# Fitting a minibinder to the edge of a cupin

An exposed β-strand offers backbone hydrogen bonds to almost any partner that can lie beside it, but water offers them too. A binder must therefore also suit the surrounding side chains, which at this site mix histidines, prolines and aliphatic groups with charges of both signs. Our target was a cupin type-2 domain-containing protein from unclassified candidate division NC10. Every structure and binding effect here was computed, not measured.

The target sequence: MIVHISEVEGYEAPGELTRVLRFLVDAERTNMRKLTAVMLELEPGQKTHVASHPAEEIYIILEGHPLVRVGDEERTVGPETVLAIASNEPHQISAPEDKVRCFTVASDPPLVVEARRSWKRVK

The starting minibinder, 86 residues long: MEEEIVDGALIIREEVTYSTLEELEAFRDSLTEEAMKELGVPEENVAHYTEYDEDTDIYILITFFLDENGDVIRIITITGTKKESQ

The two are predicted to dock like this:
Amino acid sequence: MIVHISEVEGYEAPGELTRVLRFLVDAERTNMRKLTAVMLELEPGQKTHVASHPAEEIYIILEGHPLVRVGDEERTVGPETVLAIASNEPHQISAPEDKVRCFTVASDPPLVVEARRSWKRVK
Amino acid sequence: MEEEIVDGALIIREEVTYSTLEELEAFRDSLTEEAMKELGVPEENVAHYTEYDEDTDIYILITFFLDENGDVIRIITITGTKKESQ
């Protein structure tokens, strides 16, 4: 599968922590079952929950200047920054200044199932 | 407690209050053991996710149960609200 990110619909998280996820690579779109690739989009003022889970993740910041938390490290970073998130390492991304776009890869398909079942589709 | 079946997976949502994270995790673990017995799935087919909202002290504990093909067959979501001090 070859796709431009703009061709992939987003899913908007409900409630006060509104954010958009675009599921670029998952078992629904491909035969890949071991990796999930997701575009995370945050408008200014939005943030994710502090999360931990067995899945390892890699984040690459494509746009914006997020405040990022990984384990005990907390930093404001810019584009082309890479985050390595170990299994069960707590992490959070916040957009205090500007719109943030973050490409993520995770070793866990279950998150896609949760989001696709309960979140609202957007453009 | 709220239950729903979506695409063949049973989704269970619990809302509780908690005094300590350890108490909340013990509750999650008890529900996890019960579900594992009902489904006949091994521990390796169970994944625990934790989300925490530091502004409200709300925890969301999500437990995924997978079959032998790696497909999700049950999700238990526990929303834990901090008890006020008494």
């Amino acid at each position: 599968m070859i796709v431009h990110i703009s061709e992939v619909e987003g899913y908007e998280a409900p409630g006060e922590l509104t954010r958009v996820l675009r599921f670029l690579v998952d078992a629904e779109r491909t035969n890949m079952r071991k990796l999930t690739a997701v575009m995370l989009e945050l408008e200014p003022g939005q943030k994710t929950h502090v999360a931990s889970h067995p899945a390892e993740e890699i984040y690459i910041i494509l746009e914006g200047h997020p405040l990022v938390r990984v384990g005990d490290e907390e930093r404001t970073v810019g584009p082309e920054t890479v985050l390595a998130i170990a299994s069960n390492e707590p992490h959070q991304i916040s957009a205090p200044e500007d719109k943030v776009r973050c490409f993520t890869v995770a070793s866990d398909p279950p998150l896609v199932v949760e989001a696709r079942r309960s979140w609202k589709r957007v453009k | 407690m709220e239950e729903e079946i979506v695409d063949g997976a049973l989704i269970i949502r619990e809302e509780v209050t908690y005094s300590t994270l350890e108490e909340l995790e013990a509750f999650r673990d008890s529900l996890t053991e019960e579900a594992m017995k009902e489904l006949g799935v091994p521990e390796e087919n169970v994944a625990h996710y934790t989300e925490y909202d530091e502004d409200t002290d709300i925890y969301i504990l999500i437990t995924f149960f997978l079959d032998e093909n790696g497909d999700v067959i049950r999700i238990i979501t526990i929303t834990g609200t901090k008890k006020e001090s008494q």

In the starting model, binder strand 3 ran along the target's strand, with binder T50 and Y52 making backbone hydrogen bonds to target S52 and V50. Other parts of the binder's sheet covered a helical stretch of the target from P110 to R117. Each mutant was compared with the current lead, the best design up to that point.

## Strand 3 and the helical patch

The first edit, D53->N, was predicted to strengthen binding. The aspartate, on binder strand 3, had sat close to another negative charge, target E16. Asparagine kept nearly the same shape without the charge, hydrogen-bonded to E16 and rested against both E16 and target L17. Trading repulsion for a polar contact probably explained the gain, and this mutant became the current lead.

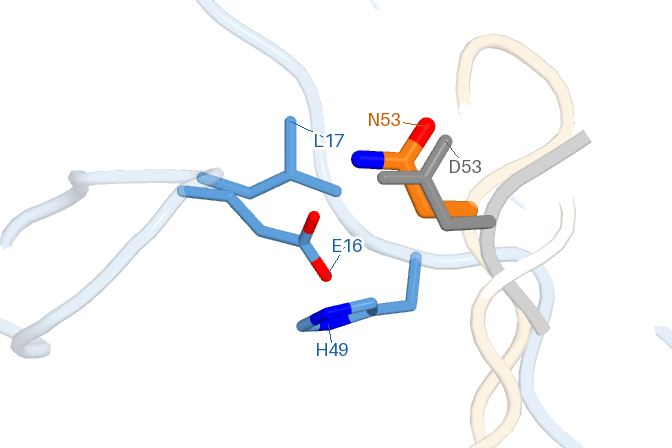
D53->N is shown near target E16, L17 and H49, with the old side chain gray, the new one orange and target residues blue. Here and below, any dashes link polar atoms that lie close in one sampled model; the description keeps to bonds found in a majority of the models.

With F64->W, predicted affinity decreased. The phenylalanine, on binder strand 4, lay against target P110 and L111, and tryptophan reached P109 as well. The contacts alone did not explain the loss, though the larger ring may have fitted less comfortably. Phenylalanine stayed.

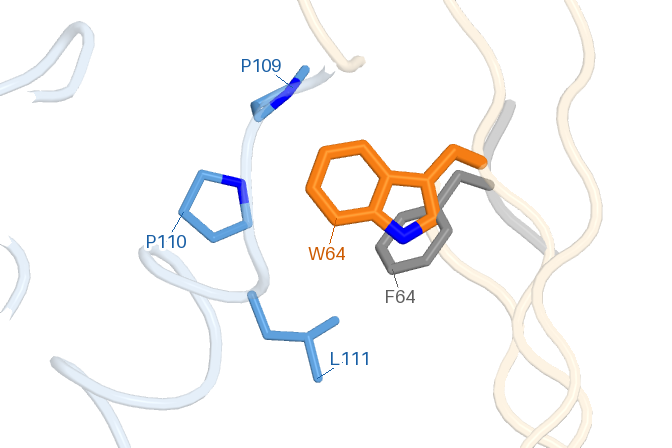
F64->W is shown beside target P109, P110 and L111.

The mutant E51->M + F64->V + D71->E left predicted affinity about the same and was not kept. Methionine still touched target H49 but lost the glutamate's hydrogen bond, while the longer acid at binder loop position 71 preserved a salt bridge to target R33. Valine hardly reached target L111, but binder I62 now contacted that residue, perhaps compensating.

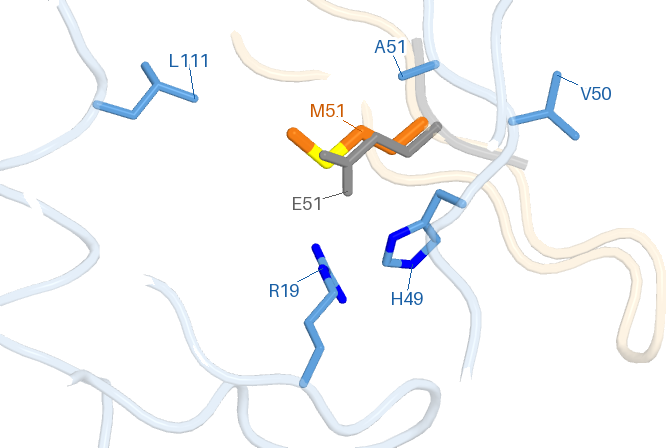
E51->M is shown with target R19, H49, V50, A51 and L111.

For Y52->E + N53->D + F64->Y, the modelled interaction got weaker. Glutamate kept the backbone pairing with target V50 but lost the ring's packing there. The restored aspartate gave up the hydrogen bond to target E16, and the new tyrosine touched target P110 without L111. Binder E4 gained a salt bridge to target R117, although binder R13 brought a like charge near it. Reversing the earlier edit plausibly contributed to the decline.

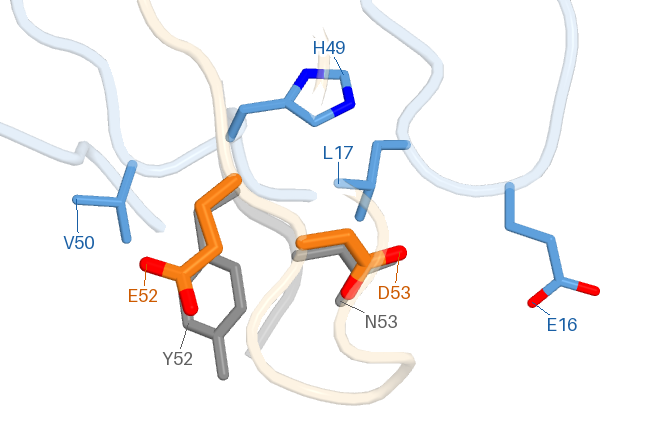
N53->D and Y52->E appear with target E16, L17, H49 and V50.

D55->L + F64->G + V72->L was predicted to diminish binding sharply. Binder loop residue 55 lost its salt bridge to target K47, and glycine left nothing at position 64 to cover target P110 and L111. Binder L72 settled against target P110 and V113, and binder I75 also reached V113, but this added packing apparently could not offset the losses.

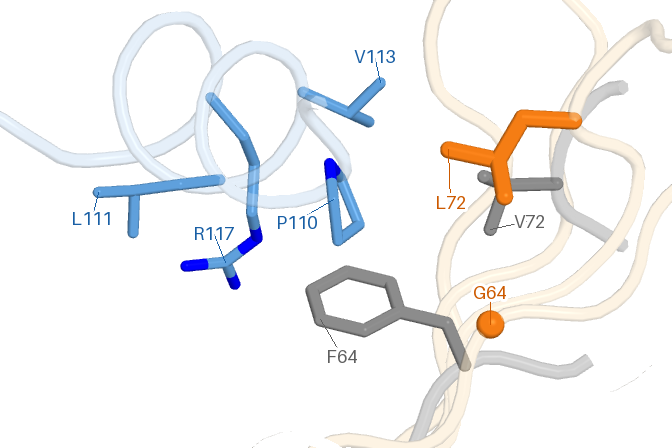
V72->L and F64->G appear with target P110, L111, V113 and R117.

## Around target H53 and P54

Y49->L + E51->S + G70->E was expected to be a much weaker binder. In the current lead, Y49 on strand 3 bridged two parts of the target, touching H53, P54, P110 and L111 and hydrogen-bonding to the backbone of D108. Binder E51 bonded to target H49, while loop residue G70 only grazed target R33. The mutant could not be placed reliably on the target, so its new contacts were unknown.

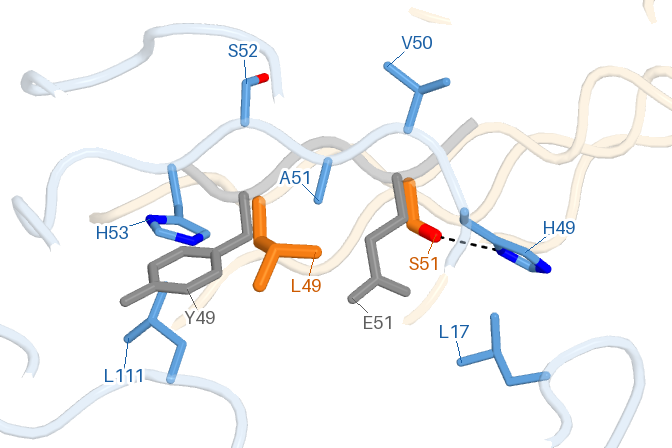
Y49->L and E51->S are shown near target H49, S52, H53 and L111.

The single edit H48->G was predicted to weaken binding. This strand 3 histidine had only brushed target S52, H53, P54 and N88, and glycine remained near the first three. Neighboring binder Y49 lost contact with target P54, although binder F64 and V72 gained contacts with target E114 and R117. Glycine is flexible and a poor strand former, so it may have loosened this end of the strand.

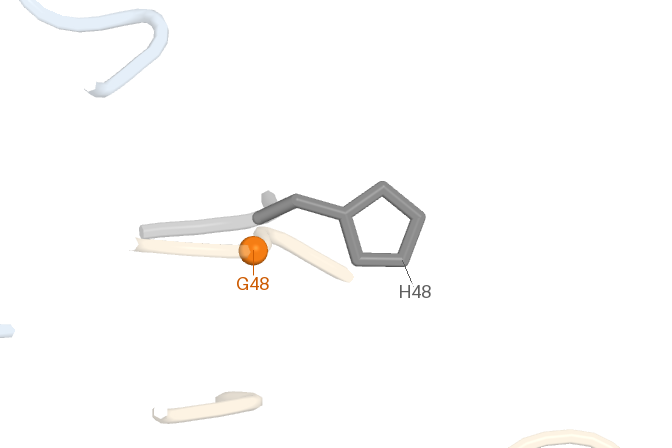
H48->G is shown with no target residue close enough to draw.

Predicted affinity decreased steeply with Y49->D + N53->D + D71->N. These edits removed the bridging tyrosine, returned an acid to the position beside target E16, and neutralized the binder's partner for target R33. Any of them could have contributed, and no dependable bound structure emerged to help distinguish them.

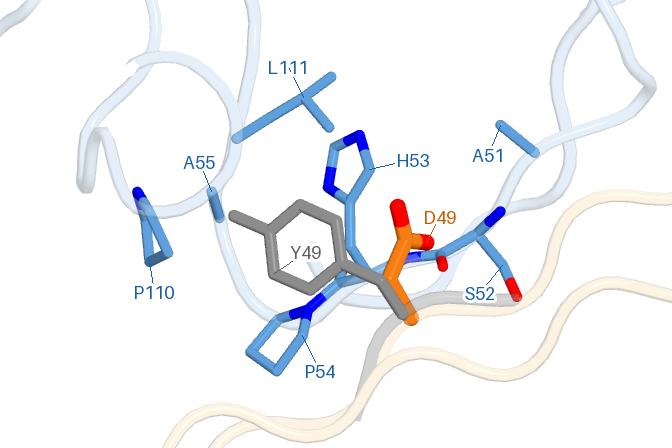
Y49->D, laid onto the earlier design's pose, is shown near target H53, P54, P110 and L111.

With Y49->E + Y52->E + I75->V, the modelled interaction got far weaker. Two tyrosines that had covered target surface around H53 and V50 became acids, whereas I75, on binder strand 5, had scarcely met target E114. The binder's placement was again uncertain. One possible reason was the cost of stripping water from carboxylates where rings had been.

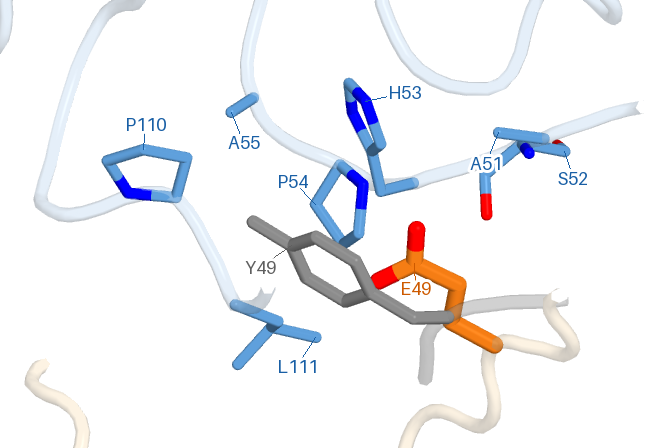
Y49->E is shown among target H53, P54, P110 and L111.

E51->Q + N69->I + G70->A made little difference to predicted binding, and the current lead stood. Glutamine lay against target H49 without the hydrogen bond, again suggesting that this bond was dispensable. Binder loop residue 69 still bonded to target R33 through its backbone, which a side-chain swap leaves available, and A70 only skimmed that arginine. Target R117 gained both an attractive neighbor, binder E4, and a repulsive one, binder R13.

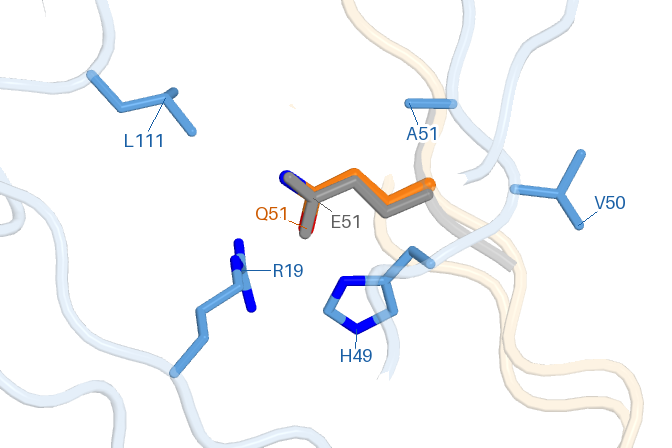
E51->Q appears with target R19, H49, V50, A51 and L111.

For E33->A + A47->I + Y49->I, the modelled interaction was essentially unchanged. Position 33, in the binder's helix, made no lasting target contact either way. Isoleucine at 49 retained only target H53, but isoleucine at 47 reached target P54 and P109, where alanine had barely met P54. Packing gained at one strand position may have balanced packing lost at the other. The mutant was not carried forward.

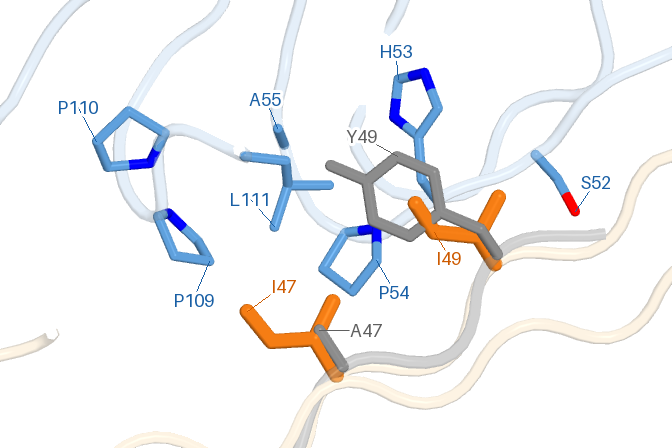
Y49->I and A47->I are shown near target H53, P54, P109 and P110.

Y49->E + T50->I + F64->Y was expected to be a weaker binder. Glutamate touched target H53 and L111 but lost both prolines and the bond to target D108. Binder position 50 kept its backbone pairing with target S52. New hydrogen bonds, from binder Y64 to the backbone of target L111 and from the backbone of binder V6 to target R117, were apparently insufficient compensation.

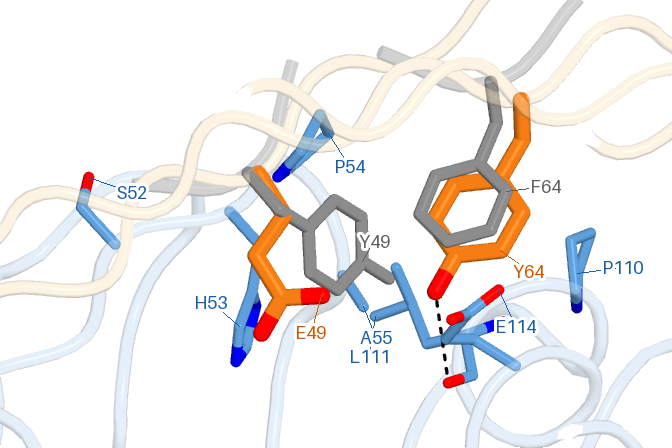
Y49->E and F64->Y appear near target H53, P54, P110, L111 and E114.

## The charged rim and the target's prolines

D55->Q + F64->M + D71->Q was predicted to weaken binding greatly. The glutamines removed the charges that had paired with target K47 and R33, while a flexible methionine replaced the ring over target P110 and L111. No trustworthy complex resulted. Losing both salt bridges was a plausible cause, though it could not be separated from the edit at 64.

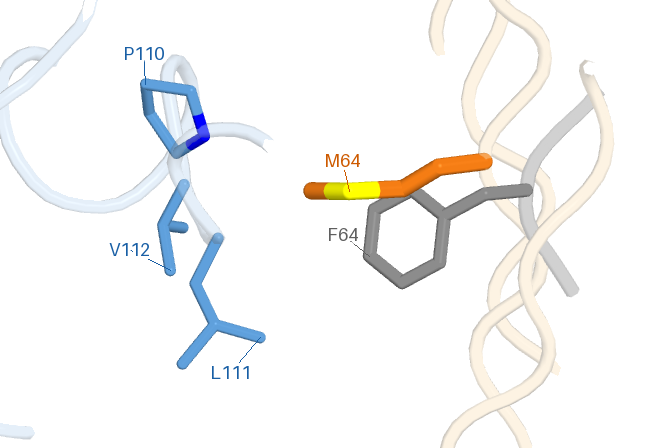
F64->M is shown beside target P110, L111 and V112.

With A9->V + A47->I + Y52->L, predicted affinity increased. Valine on binder strand 2 reached target R117, which alanine had not. Binder I11 also closed against that arginine, and the backbones of binder V6 and D7 hydrogen-bonded to it. Such an arrangement suits arginine, with its hydrocarbon stem and hydrogen-donating tip. Binder I47 covered target P54 and P110 as binder Y49 withdrew from P54, and L52 preserved the strand pairing. No edit could be credited alone, and all three entered the current lead.

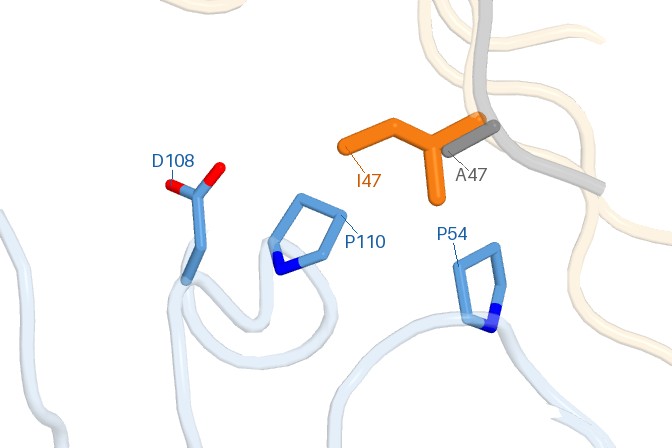
A47->I is shown with target P54, D108 and P110.

T32->S + Y49->N + L66->K was predicted to boost binding, and became the current lead. Binder helix position 32 stayed clear of the target. By now Y49 touched only target H53, a contact asparagine preserved, so the ring may have become unnecessary with I47 covering the prolines. On binder strand 4, lysine replaced a leucine that had no steady target contact and formed a salt bridge with target D108.

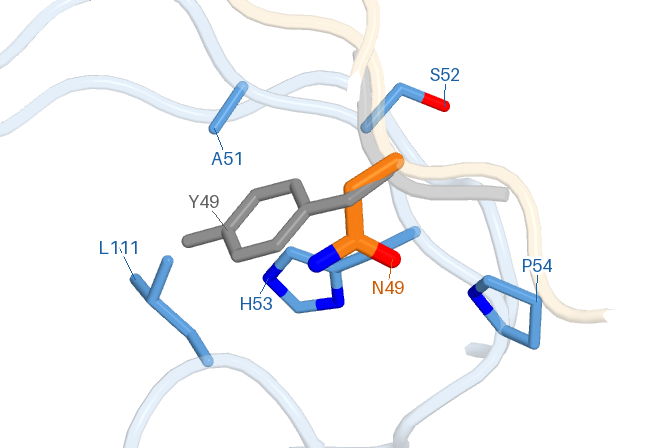
Y49->N appears with target A51, S52, H53, P54 and L111.

After K66->G, the modelled interaction got weaker. The salt bridge to target D108 disappeared, and a new hydrogen bond between binder T56 and target E16 did not make up the difference. This supported a role for the lysine in the preceding gain, although glycine might also have destabilized the strand. Lysine was retained.

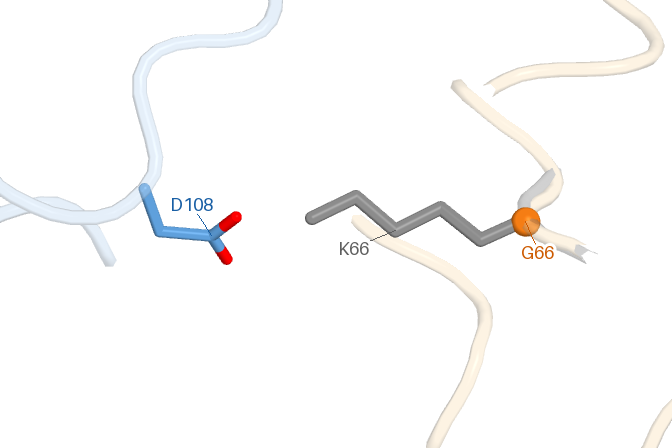
K66->G is shown beside target D108.

V6->D + H48->N + T77->N was predicted to diminish binding. Aspartate on binder strand 1 kept valine's packing and backbone bond with target R117 but formed no salt bridge. Binder position 48 remained at the fringe of the interface, and N77 on strand 5 gained a hydrogen bond to target E114. The contacts did not account for the loss, although aspartate and asparagine generally suit strands poorly.

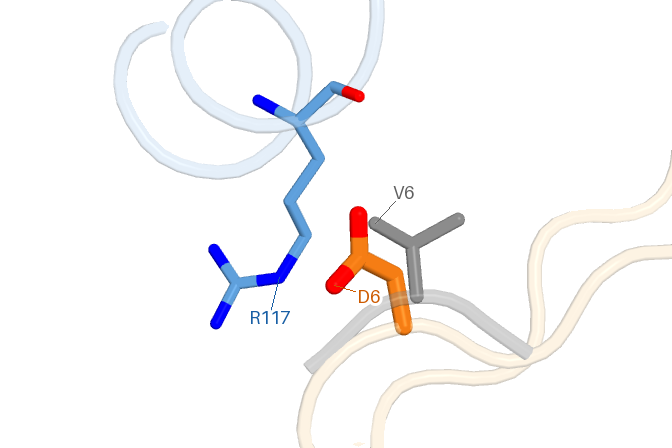
V6->D is shown beside target R117.

## The interface as a whole

The best design carried A9->V + T32->S + A47->I + Y49->N + Y52->L + D53->N + L66->K. It was expected to be a much stronger binder than the starting design, and its interface was modelled with confidence.

Its sequence: MEEEIVDGVLIIREEVTYSTLEELEAFRDSLSEEAMKELGVPEENVIHNTELNEDTDIYILITFFKDENGDVIRIITITGTKKESQ

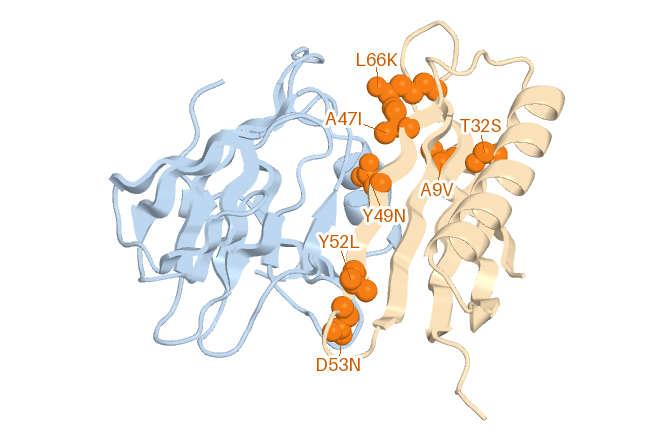
The final complex shows the target in pale blue and the binder in pale orange, with side chains that differ from the start as orange spheres.

The predictions favored a binder whose positions 50 and 52 paired by backbone with target S52 and V50, with nonpolar cover nearby: I47 over target P54 and P110, and F64 over target P110 and L111. Binder V6, V9 and I11 surrounded target R117. Binder position 53 did better as a neutral amide than as an acid, even though its hydrogen bond to target E16 was absent from the final model. Around the rim, the favored charges were complementary, with binder D55, K66 and D71 facing target K47, D108 and R33.

The predictions disfavored tryptophan at binder position 64 and glycine at strand positions 48 and 66. Mutants with acids at 49 or 52, or without the acids at 55 or 71, also fared worse, always alongside other edits. The tyrosine at 49 was replaced without predicted cost only when I47 was present, which suggested that the target's prolines needed covering and that more than one binder position could do it.